The site on the DUF4280 domain-containing protein from Acinetobacter posed a mixed chemical problem. Its strands and loops placed aromatic and sulfur-containing side chains beside amides and charged groups, so a binder had to cover nonpolar surface while compensating polar atoms for the water they lost.

The target sequence was: MIRTLFLSLLLASPLTYAANWSCKNHDFEIYCGARGCEINQENFTPMYIQLQQAGELKVCAYSACWSGQAKILYDRQHLLASANELAMDGQKDIAANFILAINENNQTGFIQGEGFAMPVQCEPEK

The starting antibody Fv was: VH: EVQLVQSGAEVKKPGASVKVSCKASGYTITRYATHWVRQAPGQGLEWIGYIYLNYGATTYARKFQGRVTMTADTSTSTVYMELSSLRSEDTAVYYCARDPLFIGFALYYWGQGTLVTVSS VL: DVQVTQSPSSLSASVGDRVTITCRSSQSSPWSMDKLFLSWYLHKPGKAPQLLIYEASSRASGVPDRFSGSGSGTDFTLTISSLQPEDFATYYCQQYDDGARTFGQGTKVEIK

Folding the sequences together gives this model.
């Protein structure tokens, strides 16, 4: 009785785009304007970011949120979200562009838009 | 220290306008939204809107759309709220407020309030 | 716009009593940010409102630990574990939703 057991369960990729993500930075804010870049560790409101698996992106800072649809690109360990014309508090004429990158392995990210250019810490959500 | 100091009490007739000022100190007013909230006698708190100079944004509650205008003078660190076509139900104490550090969508810093009385 | 309802509208209590106030919104945030968007305030006649709780459960600076907040989704609670003389006031919850802020109608806590 010869039975060849060649069933490899290691062929299934554990990586998926199925997670929602939340990202934030409570430690500092980095803002870059026409006069240069500044780091602020004391007088800032933490940024909160959510990306849903269907591509809805919300970026909240201070008293307002920008929200809308992002294009998501997956490159193995990295999730890249590019969003144009995210409306500020539902006002489409006050819109912004954002890029969010997430390294899924170490759950670090980067947000760029509206002068912000800074690292964030991310976690998956169900 | 963050402080918001408002202009004094006002008495107005129906149909007039009122402009309340809020002078800020201890921070740069362009970096934070300034909110306005009122309380009519025997009533609860009611949000009116905000001005956010860094983005050139104003947002008004639907109830006040078309009657309220918010402006600012950065050289004096002063925010203004103007309410037009006043009615007796606009009699209220009007507050300016600012979002805090490290506290998302809450209002931590408040002005002392400005009583606006609308009577015939 | 979200509607926010507090319960009760008023209550009478004695110093040392445990007081519980509820806040119910007409809809939850679809972004799992429901706690981020909810805050509680204390308001006394002739004074500006005072922030008590932000992000549903975090105490603002200088707020005594007898104040606590809890809840998620559409149902939130403010608890005062042992009422003090300075706590007789009107309490408001507030919810942010898509640019708008909505206060509850208030809960007046009166001395018995």

Every structure and every effect on binding described here came from computation rather than experiment. Numbering is sequential along each chain; binder residues are marked VH or VL, and unmarked residues belong to the target. Each step was compared with the parent sequence, the best design up to that point, and only improvements were carried forward.

## Step 1: VH 31 and 101

Methionine was placed at both VH Arg31, which had paired with Glu29 and hydrogen-bonded to Tyr62, and VH Leu101, which had rested against Asn43 and Phe44. The variant was predicted to associate about as readily as the parent sequence. VH Met31 grazed Tyr62, and VH Met101 retained Asn43. A new salt bridge from VL Asp98 to Lys58 may have offset the lost one.

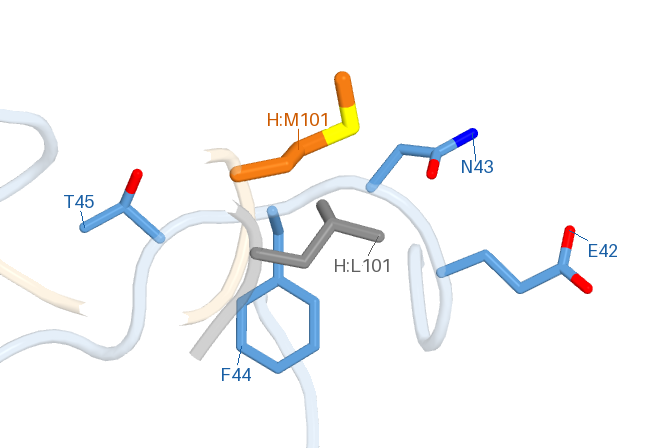
Methionine (orange) in place of VH Leu101 (gray), beside target Asn43 and Phe44 (blue). Dashes in these pictures mark polar contacts in a single prediction; the text goes by what most predictions agree on, which may be fewer bonds.

## Step 2: VH 31

Leucine in place of VH Arg31 again removed the partner of Glu29 and Tyr62. This seemed not to matter for predicted binding. Leucine found no lasting contact, but VL Asp98 again paired with Lys58, possibly compensating.

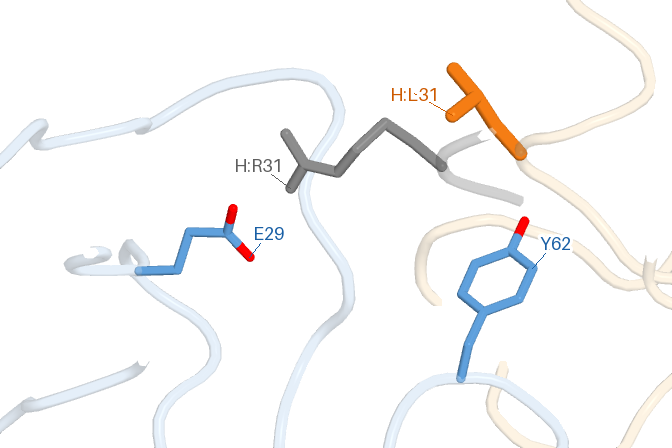
Leucine in place of VH Arg31, with target Glu29 and Tyr62.

## Step 3: VH 55

Isoleucine took the place of VH Tyr55, which had lain against Trp66, Met88 and Glu114. With it in place, computed binding stayed level. Isoleucine still reached Trp66 and Met88, suggesting that nonpolar contact sufficed there.

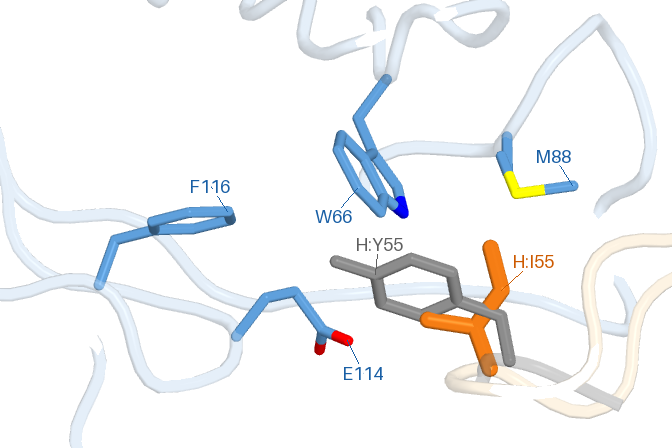
Isoleucine in place of VH Tyr55, with target Trp66, Met88 and Glu114.

## Step 4: VL 99

Arginine was put in place of VL Gly99, which had only brushed Asp89. Modelled association was about as favorable as for the parent sequence. Despite its complementary charge, arginine also merely brushed Asp89, forming no salt bridge.

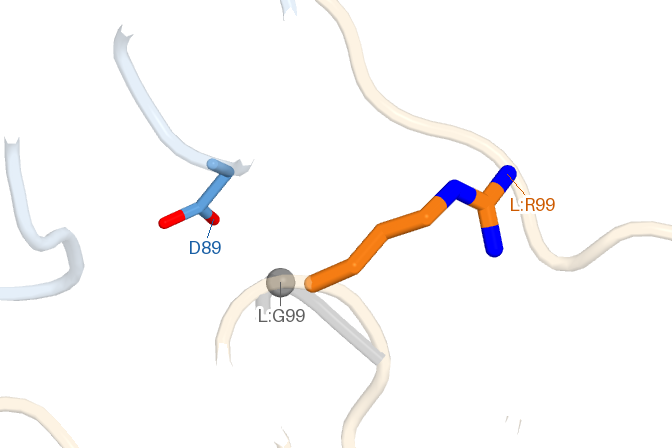
Arginine in place of VL Gly99, with target Asp89.

## Step 5: VL 32

Lysine in place of VL Ser32 lengthened a side chain that had skimmed Gln50 and Glu125. The mutation appeared neutral for predicted binding. Lysine lay against Glu125 without a salt bridge, perhaps too weak an interaction to matter.

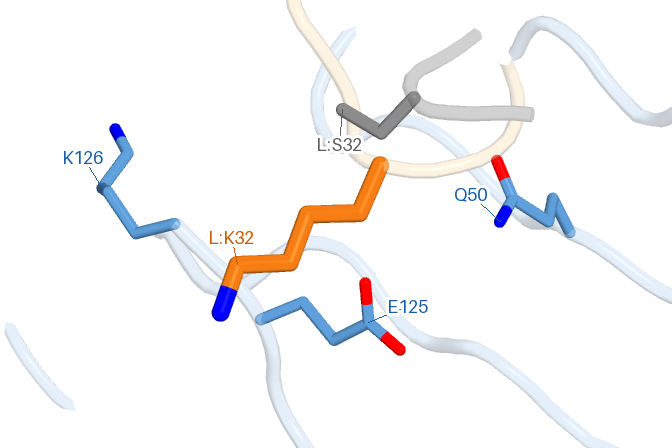
Lysine in place of VL Ser32, with target Gln50, Glu125 and Lys126.

## Step 6: VH 52 and VL 36

Histidine in place of VH Tyr52, which had contacted Tyr62 and Met88, accompanied methionine in place of VL Leu36, which had contacted Tyr48. With both present, computed binding held level. Histidine scarcely reached Tyr62, while methionine retained Tyr48. A new hydrogen bond from the VH Thr58 backbone to Gln91 may have helped balance the losses.

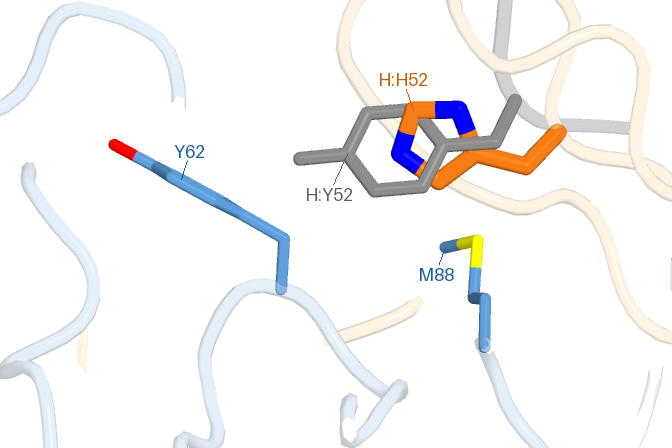
Histidine in place of VH Tyr52, with target Tyr62 and Met88.

## Step 7: VH 101

Phenylalanine in place of VH Leu101 enlarged the residue lying against Asn43 and Phe44. The variant was expected to associate about as readily as the parent sequence. The new residue retained Asn43 and its backbone hydrogen-bonded to Thr45, but VL lost bonds to Gln50 and Gln52, plausibly an even trade.

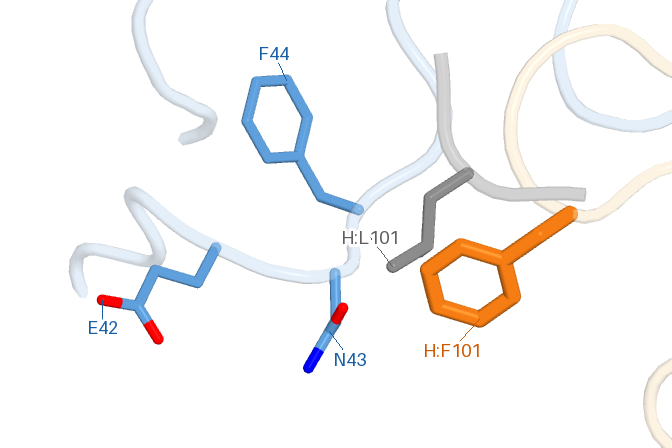
Phenylalanine in place of VH Leu101, with target Glu42, Asn43 and Phe44.

## Step 8: VH 102

Asparagine was put in place of VH Phe102, whose ring had rested on Phe44 and Pro46. The mutation seemed to help predicted binding and entered the parent sequence. Asparagine stayed against Phe44 and formed a backbone-to-backbone hydrogen bond with it, while VL Met33 gained contact with Tyr48 and Ile49. A polar amide probably suited this target loop's accessible backbone better than a bulky ring.

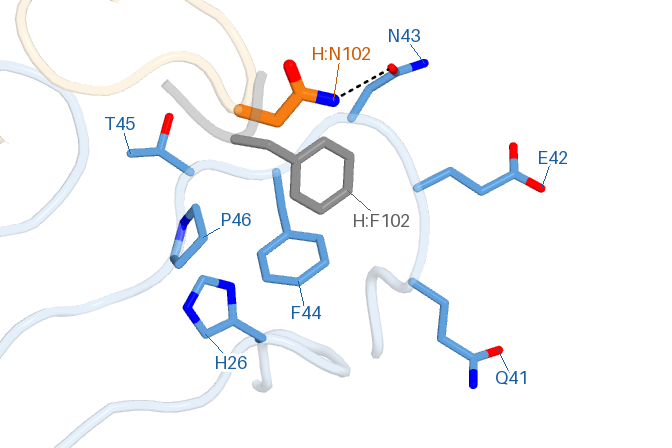
Asparagine in place of VH Phe102, with target Glu42, Phe44 and Pro46.

## Step 9: VH 50

Arginine took the place of VH Tyr50, a hydrogen-bond partner of Asp89. With arginine present, modelled binding stayed level. It formed a salt bridge with Asp89 and bonded to the Ser63 backbone, but VL Asp98 now approached Asp89, and their repulsion may have cancelled the gain.

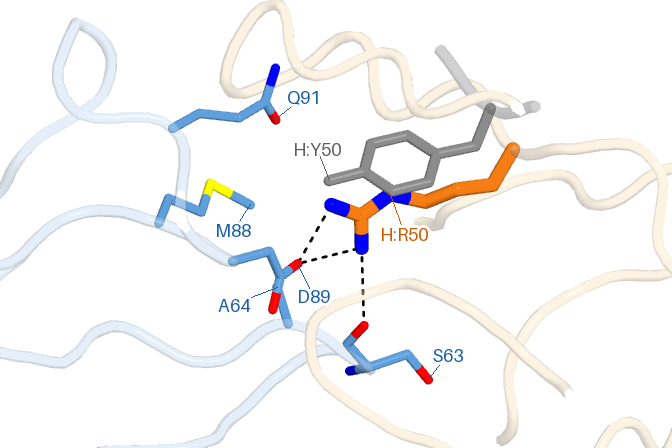
Arginine in place of VH Tyr50, with target Ser63 and Asp89.

## Step 10: VL 96

Methionine in place of VL Tyr96 removed a side chain that had touched Cys65 and hydrogen-bonded to Asp89. Predicted association roughly matched that of the parent sequence. Methionine only grazed Cys65, so the tyrosine's contacts were apparently dispensable.

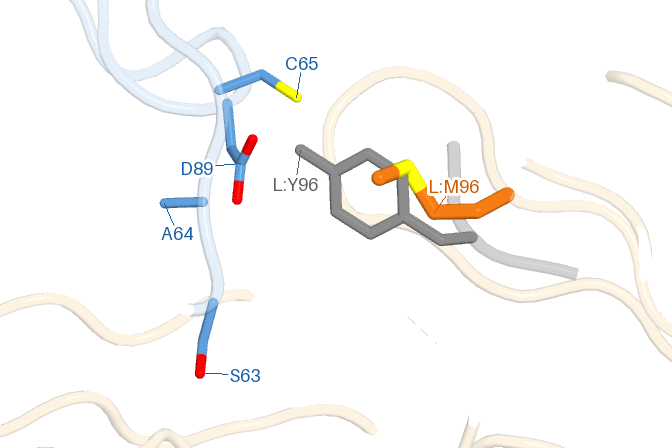
Methionine in place of VL Tyr96, with target Cys65 and Asp89.

## Step 11: VL 31

Leucine was put in place of VL Trp31, which had spanned Gln50, Leu51, Gln52, Glu56 and Lys58. This seemed to make little difference to computed binding. Leucine made only a glancing contact with Glu125, and the contacts did not explain this tolerance.

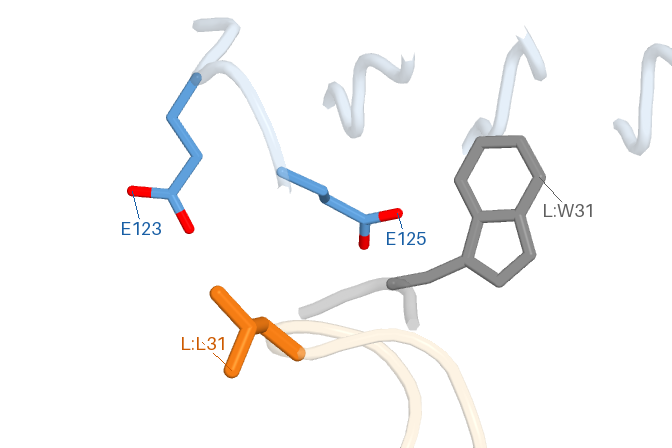
Leucine in place of VL Trp31, with target Glu123 and Glu125 and the old binder superimposed on the new pose.

## Step 12: VH 101

Threonine took the place of VH Leu101, which by now rested only on Asn43. With threonine in place, predicted binding remained level. It touched both Asn43 and Phe44, suggesting that this position did not require a large nonpolar group.

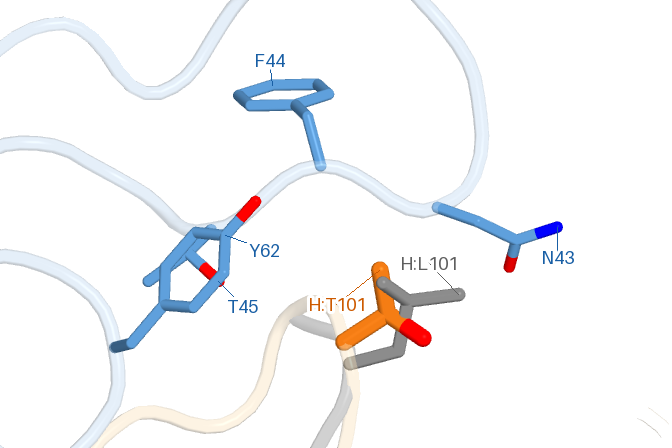
Threonine in place of VH Leu101, with target Asn43, Phe44 and Tyr62.

## Step 13: VL 98

Tyrosine was put in place of VL Asp98, which had lightly touched Asp89. The variant was predicted to associate less readily than the parent sequence. Its pose could not be modelled reliably, so the cause remained uncertain.

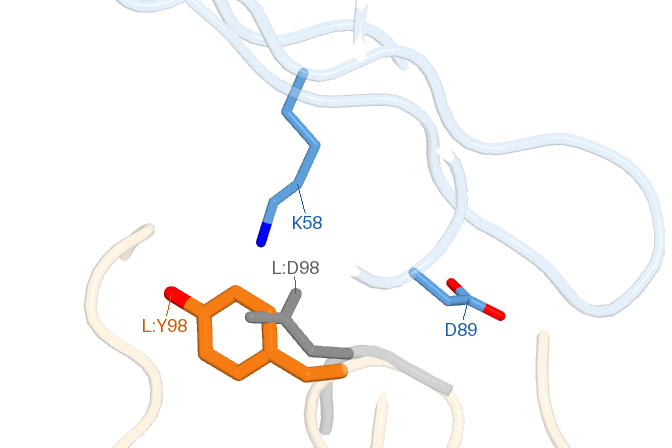
Tyrosine in place of VL Asp98, with target Lys58 and Asp89.

## Step 14: VH 102

Glutamine in place of VH Asn102 lengthened the residue that had touched Phe44 and bonded to its backbone. The mutation seemed not to matter for modelled binding. Glutamine bonded to the Glu42 backbone instead, suggesting that either amide could serve this loop.

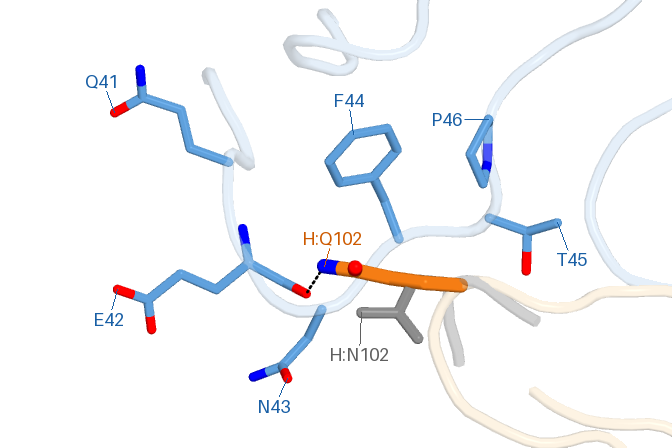
Glutamine in place of VH Asn102, with target Glu42 and Phe44.

## Step 15: VH 54 and 101

Arginine in place of VH Asn54, which had lacked a stable contact, came with aspartate in place of VH Leu101, which had touched Asn43. With both in place, predicted binding rose sharply, and both entered the parent sequence. Arginine formed a salt bridge with Glu29 and a hydrogen bond to Thr45. Aspartate only skimmed Tyr62, but neighboring VH Asp99 and VH Pro100 newly engaged it. Charge pairing, loop adjustment or both may have contributed; neither mutation was tested alone.

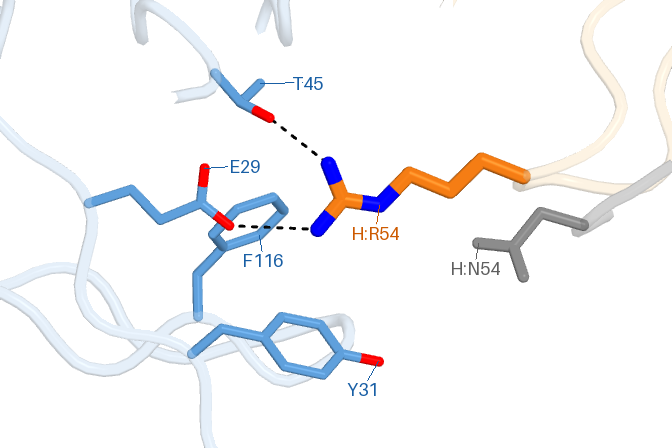
Arginine in place of VH Asn54, with target Glu29, Tyr31 and Thr45.

## Step 16: VL 33

Phenylalanine was put in place of VL Met33, which had contacted Tyr48, Ile49, Gln50 and Lys58. The variant was predicted to associate more readily than the parent sequence and was retained. The ring covered Ser22, Cys23, Lys24, Tyr48 and Gln50, and both the residue's backbone and VL Asp34 hydrogen-bonded to Gln50. A flat ring probably fitted these strands well enough to outweigh the loss of the salt bridge between VH Arg54 and Glu29.

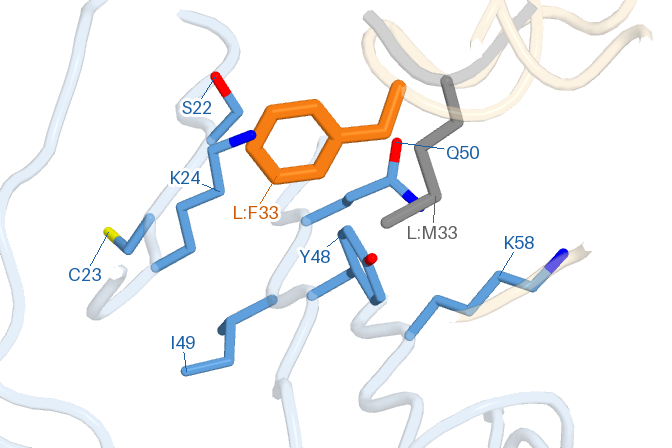
Phenylalanine in place of VL Met33, with target Ser22, Lys24, Tyr48 and Gln50.

## The resulting interface

The best design carried VH Arg54, VH Asp101, VH Asn102 and VL Phe33. Its interface was modelled with confidence, and its predicted binding far exceeded that of the start.

Its sequence was: VH: EVQLVQSGAEVKKPGASVKVSCKASGYTITRYATHWVRQAPGQGLEWIGYIYLRYGATTYARKFQGRVTMTADTSTSTVYMELSSLRSEDTAVYYCARDPDNIGFALYYWGQGTLVTVSS VL: DVQVTQSPSSLSASVGDRVTITCRSSQSSPWSFDKLFLSWYLHKPGKAPQLLIYEASSRASGVPDRFSGSGSGTDFTLTISSLQPEDFATYYCQQYDDGARTFGQGTKVEIK

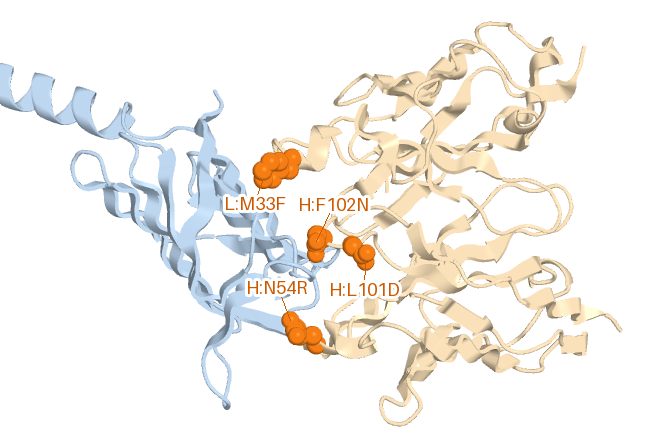
The final complex, with the target pale blue, the binder pale orange and the mutated side chains as orange spheres.

The predicted interface centered on the target segment from Cys60 to Trp66, met by aromatic VH Tyr50, VH Tyr52, VH Tyr55 and VH Phe105, with VH Asp99 and VL Arg101 hydrogen-bonding to Ser63. Around this core, the predictions favored an amide at VH 102 for the loop backbone near Phe44, an aromatic ring at VL 33 across the strands bearing Lys24 and Gln50, and arginine at VH 54 together with aspartate at VH 101. They did not reward simply adding positive charge near Asp89 or Glu125, and they argued against phenylalanine at VH 102 and tyrosine in place of VL Asp98.